The starting design was a nanobody, modelled against a GIY-YIG domain-containing protein from the Asgard group.

Target sequence: MYFVYIIETEDGTYYTGMTNDLARRFQEHLSGNSKSAAYLKMHKPEYVVYMTECSTRADAMCLEQQLKKDYNLKMERIGPRRDIREVIDTELSYR

Starting binder sequence: EVQLVESGGRLVRTGGSLRLSCAASGLTDSVGNTSWFRQAPGKEREVVADITRSGRFPWHADFVKGRFTISRDNAKNTVYLQMNSLKPEDTAVYYCARLSISSGIVYDHWGQGTQVTVSS

This is the structural model for those sequences.
Amino acid sequence: MYFVYIIETEDGTYYTGMTNDLARRFQEHLSGNSKSAAYLKMHKPEYVVYMTECSTRADAMCLEQQLKKDYNLKMERIGPRRDIREVIDTELSYR
Amino acid sequence: EVQLVESGGRLVRTGGSLRLSCAASGLTDSVGNTSWFRQAPGKEREVVADITRSGRFPWHADFVKGRFTISRDNAKNTVYLQMNSLKPEDTAVYYCARLSISSGIVYDHWGQGTQVTVSS
Repeated sequence: MYFVYIIETEDGTYYTGMTNDLARRFQEHLSGNSKSAAYLKMHKPEYVVYMTECSTRADAMCLEQQLKKDYNLKMERIGPRRDIREVIDTELSYR
Repeated sequence: EVQLVESGGRLVRTGGSLRLSCAASGLTDSVGNTSWFRQAPGKEREVVADITRSGRFPWHADFVKGRFTISRDNAKNTVYLQMNSLKPEDTAVYYCARLSISSGIVYDHWGQGTQVTVSS
């Protein structure tokens, strides 16, 4: 299971990523340590505004690249805000 | 291609309950999130709820939070909207929609809608 996501930062910018371990990756992004994306060290994550699941790595990589390269597509996919900490808690409760 | 069929819309009294279904047919490998939208007469469509493919991450709009619950049965390829404590303002045509992931672009699958009417 792979996730493709868009994070809204506290200063109102957007970051696109993918992962196979949502809770770990979001915890890394919140911590701002060396494993966090460089962008999210400078722009603190606050909300998940898009999140979808892909069954294959190839589908996730394809969607992530399209969202990174196509501004209009990315803006079309931005939806309701989910608090990033609540998403982490939800994922951990499934374990 | 994926086809979506909504069902379960009907007339109910205020305070009543209703469950909508969104059944998918066709090849559903790589199909992404499923959303419920509603449109009341003279109003724009608005998103009511969304759920990820696995069913693990439901989301509900604030105006239905605590009353509506989206869920997914992957064995039946069906998404549900359980609507409780219905109000006259919930009267609308309800639509389900799915994002196509296989193309990596704009989602393109909508149902034809199901009418929900809540009488006072």

Numbering is sequential along each chain and follows no antibody scheme. All structures and outcomes were computed rather than measured, with each shift in binding reflecting how a prediction judged that variant's interface.

CDR2 made most of the starting contacts. Binder T52, R53 and S54 hydrogen-bonded to E53 on a target strand, while binder D50 and R56 formed salt bridges with target R82 and E91, respectively. Binder F57 lay in a largely hydrophobic patch, and binder W59 rested on the target loop at P80 and R82. From CDR1, N33 hydrogen-bonded to target M51 and T52, and CDR3 reached target Y50, E76 and R77.

## Round 1: G32L + R53S

According to the prediction, the G32L + R53S variant bound the target better than the starting design. In CDR1, glycine had only grazed target T52, whereas leucine also brushed E53, C54 and L63. In CDR2, serine kept the backbone hydrogen bond to target E53 and added one from its hydroxyl, a good partner for a carboxylate. Binder I101 gained contact with target D59, and binder F57 lost target V87. Either change could have been responsible, and both were carried forward as the running best.

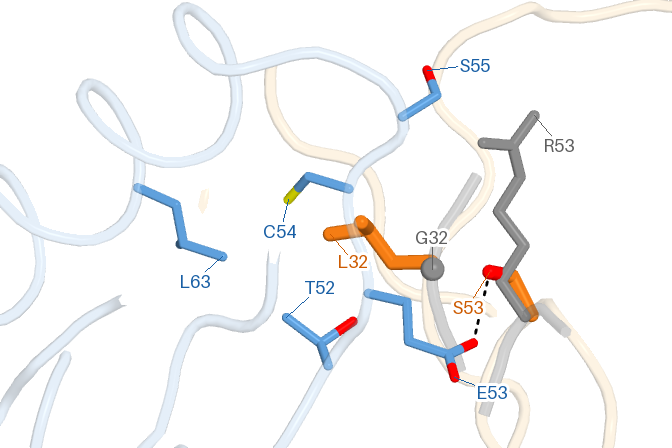
G32L + R53S near target T52, E53, C54 and L63, with old side chains gray, new ones orange and target residues blue. In every panel, a dashed line is a polar contact in that particular model; the description keeps to bonds found in a majority of the models.

## Round 2: N33L

N33L pushed predicted binding sharply downward and was dropped. This CDR1 asparagine had hydrogen-bonded to the backbone of target M51 and to target T52, against which it also rested. Leucine is similar in size but has no polar group, so the missing amide was a likely cause, although the variant could not be placed reliably on the target.

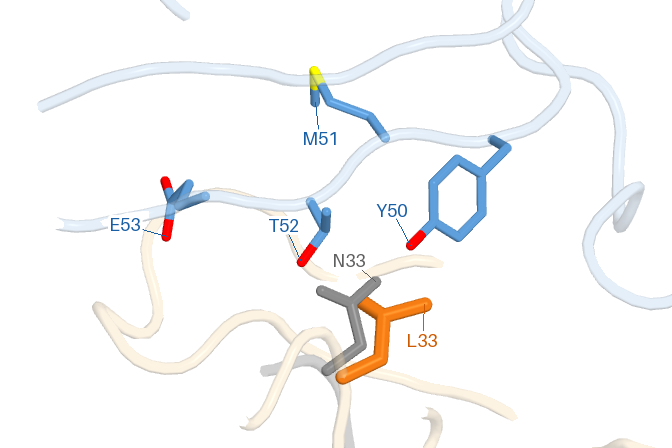
N33L laid onto the earlier design's pose, beside target Y50, M51, T52 and E53.

## Round 3: R56G

The predicted affinity conferred by R56G trailed that of the running best by a wide margin, and arginine stayed. From CDR2 it had paired with target E91 and leaned on Y94, both helical residues. The variant gave no trustworthy structure, but glycine presumably gave up those contacts and may have loosened the loop.

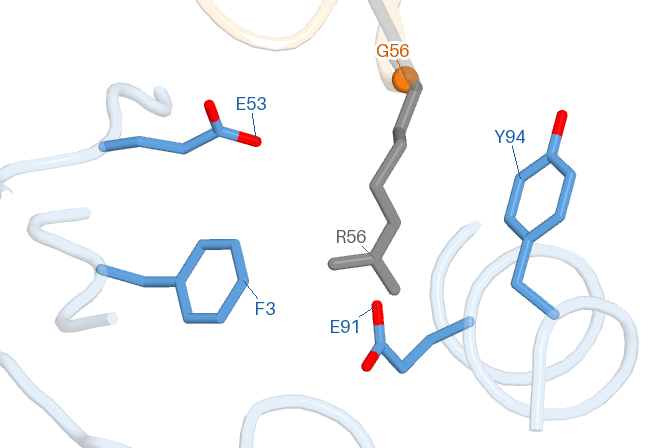
R56G with target F3, E53, E91 and Y94.

## Round 4: F57V

There was reason to expect that F57V made binding much weaker, so it was discarded. The CDR2 phenylalanine had nestled among target F3, L22, M51, T90 and E91. Valine is also hydrophobic, but was probably too short to span this patch. Its own contacts were unknown because the modelled complex was too uncertain.

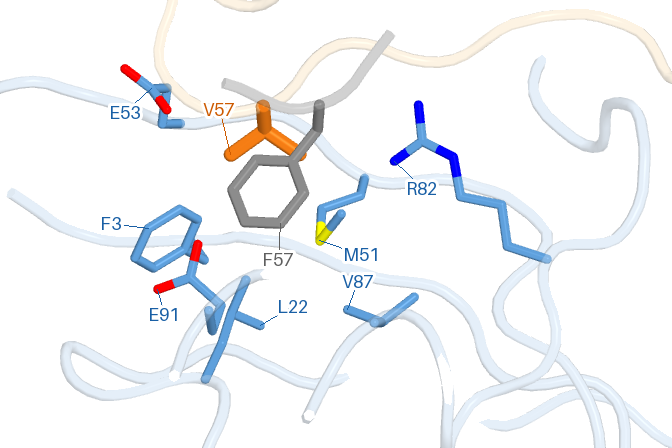
F57V with target F3, L22, M51, V87 and E91.

## Round 5: D50K

According to the prediction, the D50K variant bound far worse than the running best, and it was not kept. By now this CDR2 aspartate made only slight contact with target R82, so lost contact alone explained little. Lysine may have brought a repelling positive charge near that arginine, though there was no dependable pose to confirm it.

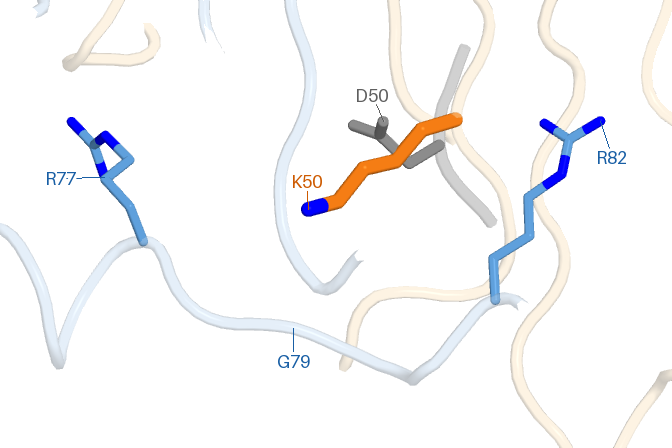
D50K with target R77, G79 and R82.

## Round 6: N33R

Basically, N33R drove computed binding far downward, and it too was dropped. The prediction could not settle on a placement for the binder. Arginine can donate hydrogen bonds, but it is charged and much longer than asparagine. Taken with N33L, this suggested that the site beside target M51 and T52 suited a compact polar side chain.

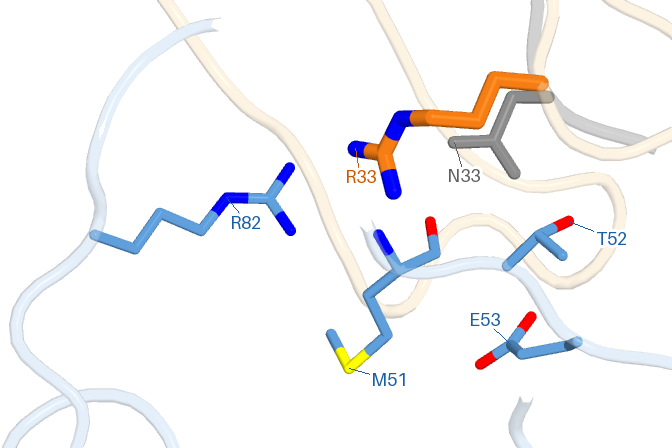
N33R laid onto the earlier design's pose, beside target M51, T52, E53 and R82.

## Round 7: R56N

The modelled affinity conferred by R56N roughly equalled that of the running best, which stayed as it was. Asparagine lost the salt bridge to target E91, but still lay against Y94 and made a backbone hydrogen bond to it. The salt bridge therefore appeared replaceable, and loss of charge alone was unlikely to explain the glycine result.

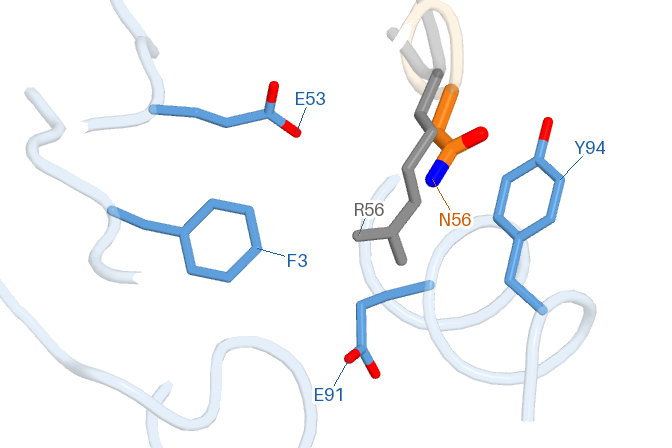
R56N with target F3, E53, E91 and Y94.

## Round 8: W59M + I101Y

There was reason to expect that W59M + I101Y made binding neither much stronger nor much weaker, and neither change was kept. In CDR2, methionine covered target P80 and R82 as tryptophan had, plausibly because it too offers a sizeable nonpolar surface. In CDR3, tyrosine kept the contact with target D59 and added a hydrogen bond to it. Binder F57 also regained target V87. The changes might each have been neutral, or might have cancelled.

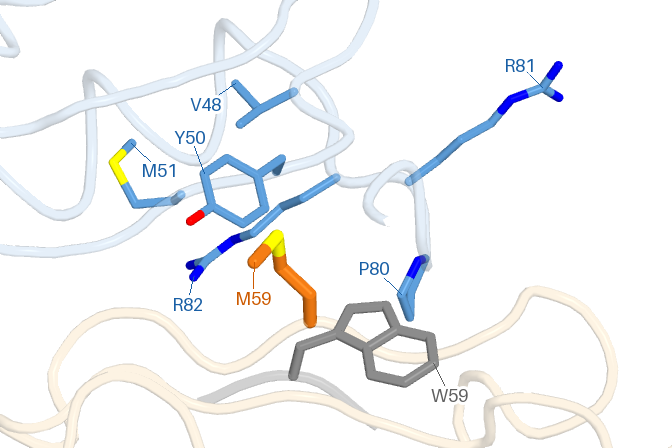
W59M with target Y50, M51, P80 and R82.

## Round 9: R56I

According to the prediction, the R56I variant bound worse than the running best, so it was set aside. Isoleucine still touched target Y94, but the salt bridge to E91 disappeared and the binder shifted. One reading fitted all the variants here: arginine and asparagine combined contact with Y94 and a polar link, isoleucine had only the contact, and glycine had no side chain to offer.

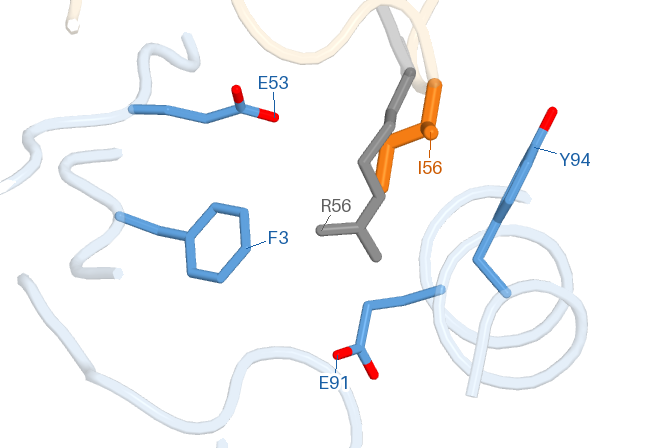
R56I with target F3, E53, E91 and Y94.

## Round 10: I101K

I101K moved predicted binding essentially nowhere and was not adopted. Lysine replaced isoleucine's packing against target D59 with a salt bridge. Charged groups must shed water to pair up, and that cost may have offset the attraction.

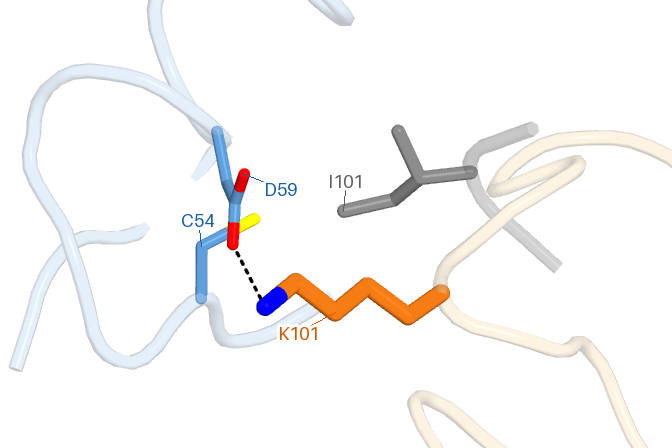
I101K with target C54 and D59.

## Round 11: I101V

The predicted affinity conferred by I101V exceeded that of the running best, and the change was carried forward. Valine touched target C62 as well as D59, and the pose shifted. Binder V47, W59 and V106 gained contact with target G79, M51 and C62, respectively, while binder F57 lost target F3 and L22. Since tyrosine and lysine had brought no evident gain, the smaller side chain may have helped by letting the binder settle differently.

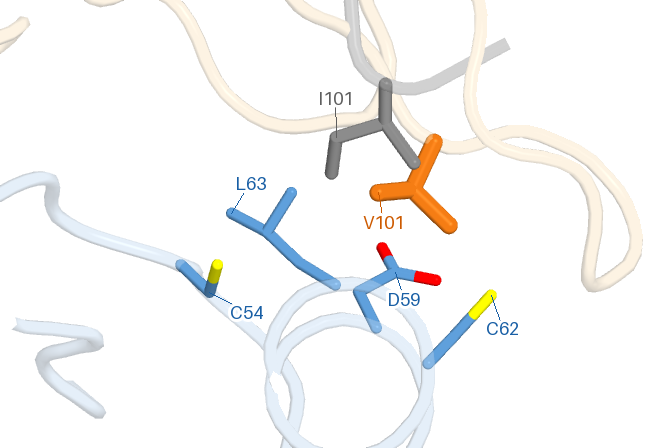
I101V with target C54, D59, C62 and L63.

## Round 12: I105V

There was reason to expect that I105V made binding weaker, and isoleucine was retained. Both side chains merely skimmed target C62 from CDR3, although binder D108 lost its contact with target L73. The local contacts did not explain why the same trimming that helped in the previous round hurt here.

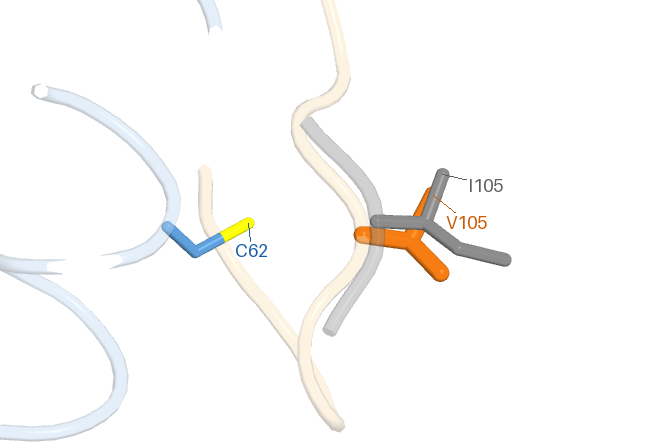
I105V with target C62.

## Round 13: S53R + P58T

According to the prediction, the S53R + P58T variant bound worse than the running best, and both CDR2 changes were dropped. Restoring arginine removed the side-chain hydrogen bond to target E53, while threonine preserved proline's backbone bond to target R82. Binder F57 regained target L22, and binder D108 lost target L73. The missing hydroxyl or the loss of proline's rigidity could each have mattered.

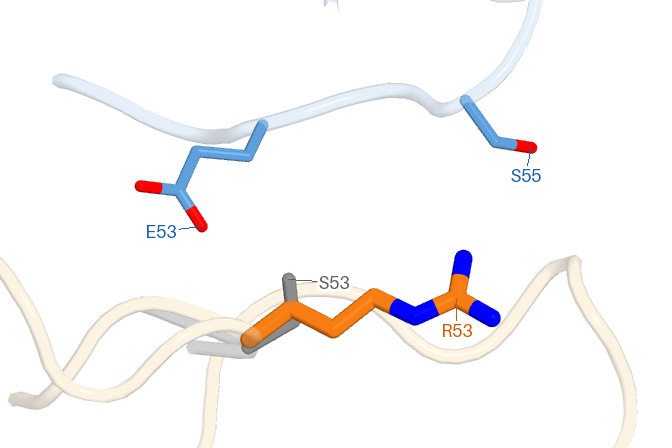
S53R with target E53 and S55.

## Round 14: W59D

W59D pushed modelled binding steeply downward and was rejected. The tryptophan had by now spread across target V48, Y50, M51, P80 and R82, of which aspartate reached only P80. Binder V47 and L99 also lost contacts, though binder F57 and I105 gained some. A small charged group seemed ill suited to this mostly nonpolar surface, which methionine had apparently served adequately.

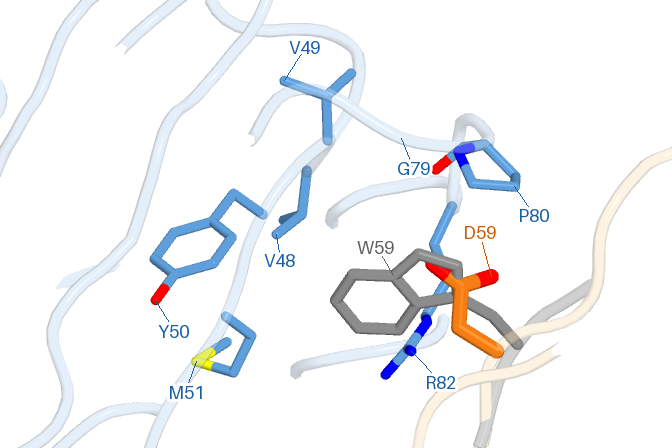
W59D with target V48, Y50, M51, P80 and R82.

## Round 15: D29Q

The computed affinity conferred by D29Q trailed that of the running best, so aspartate stayed. Neither residue made lasting contact with the target from this CDR1 position. Elsewhere, binder D50 paired with target R82 and binder F57 touched target L22, while binder W59 lost target M51. These mixed, indirect effects offered no clear explanation.

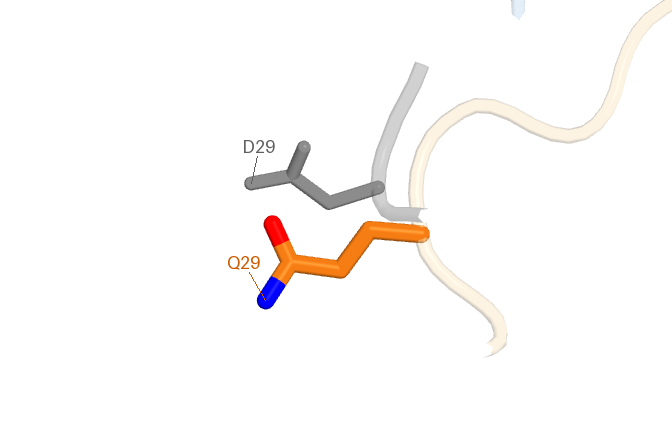
D29Q, with no target residue close enough to be drawn.

## Round 16: S53R + P58A

There was reason to expect that S53R + P58A made binding far weaker, and the pair was discarded. This time arginine lost both the backbone and side-chain hydrogen bonds to target E53, only brushing it and S55. Alanine kept the backbone bond to target R82. CDR3 contacts also changed, with V101 and V106 leaving target C62 and binder I105 reaching target L73 and R77. The fuller loss of bonding to E53 might explain the larger drop than in round 13, but neither change was tested alone.

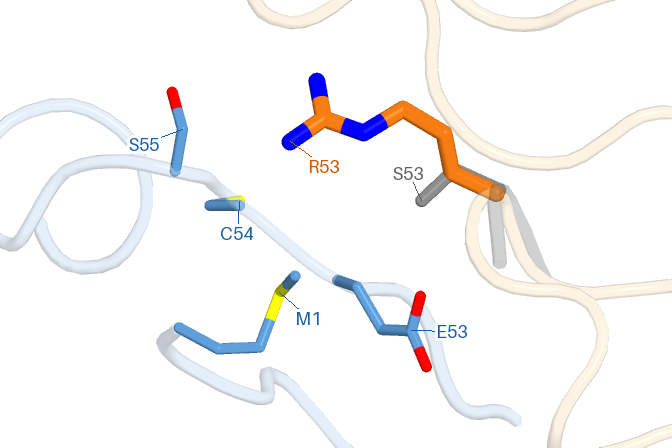
S53R with target M1, E53, C54 and S55.

## Round 17: V31T

According to the prediction, the V31T variant bound better than the running best and took its place. This CDR1 change swapped a methyl for a hydroxyl, and a glancing contact with target E53 for one with target T52. The binder shifted, bringing framework F37 and V47 against target I78 and binder D50 against target P80. Meanwhile, binder N33 lost its hold on target T52, and binder T52 stopped resting on target E53. The gain probably came from this reseating, since threonine itself did little at the interface.

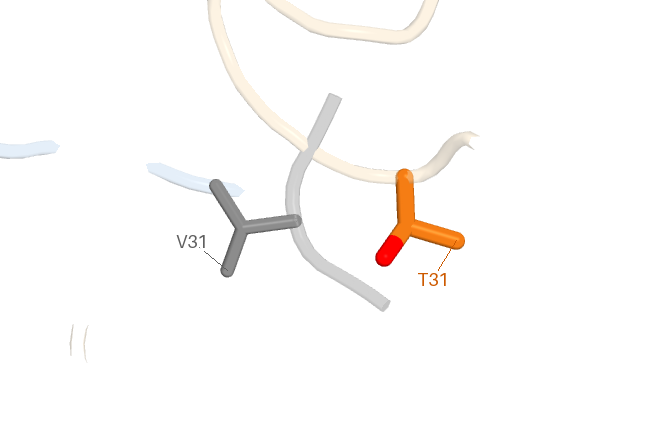
V31T, with the old binder laid onto the new pose and no target residue close enough to be drawn.

## Round 18: R56I + S102V

Basically, R56I + S102V sent predicted binding far downward, and neither change was kept. Isoleucine stayed against target Y94 but lost the backbone hydrogen bond to it and the salt bridge to E91. In CDR3, valine gave up serine's faint contact with target Q66. The pose moved, undoing the new packing on target I78 and P80, although gains included a salt bridge from binder R45 to target E76. R56I had hurt on its own earlier and likely contributed, but the share of S102V was unknown.

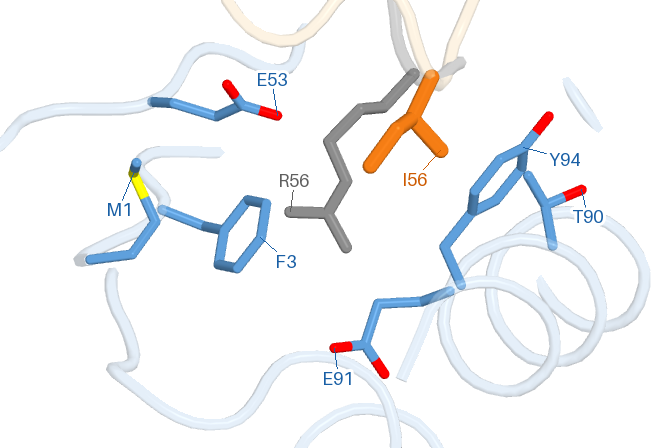
R56I with target F3, E53, T90, E91 and Y94.

## The resulting design

The overall best design came from round 17 and carried V31T + G32L + R53S + I101V. It was predicted to bind far better than the start, with a confidently modelled interface.

Final binder sequence: EVQLVESGGRLVRTGGSLRLSCAASGLTDSTLNTSWFRQAPGKEREVVADITSSGRFPWHADFVKGRFTISRDNAKNTVYLQMNSLKPEDTAVYYCARLSVSSGIVYDHWGQGTQVTVSS

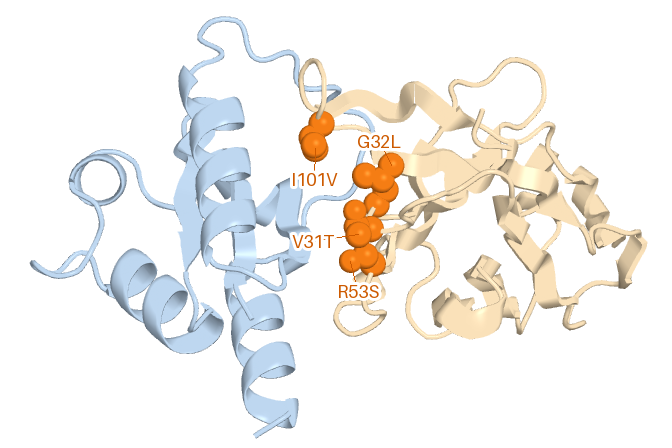
The whole final complex, with the target pale blue, the binder pale orange and side chains that differ from the start as orange spheres.

## What the target wanted

The predictions favored large nonpolar side chains in CDR2, with F57 on the target patch around F3, L22, M51 and V87, and W59 on target P80 and R82. Around them they favored well-fitted polar groups: binder N33 at the backbone of target M51, an acidic binder D50 facing target R82, and arginine or asparagine at binder position 56 beside target Y94. Binder S54 supplied the final hydrogen bond to target E53, while the case for binder L32, S53 and P58 rested only on paired changes.

In CDR3, the predictions preferred valine at 101 and isoleucine at 105, both ending against target Y50, with the latter also meeting target I6 and M75. Threonine was preferred at binder position 31, in a pose where framework F37, V47 and W110 covered target I78.

The predictions argued against shrinking binder F57, placing a small charged residue at 59, reversing the charge at 50, putting leucine or arginine at 33, using glycine or isoleucine at 56, or putting glutamine at 29. They favored keeping these positions intact and making modest changes nearby.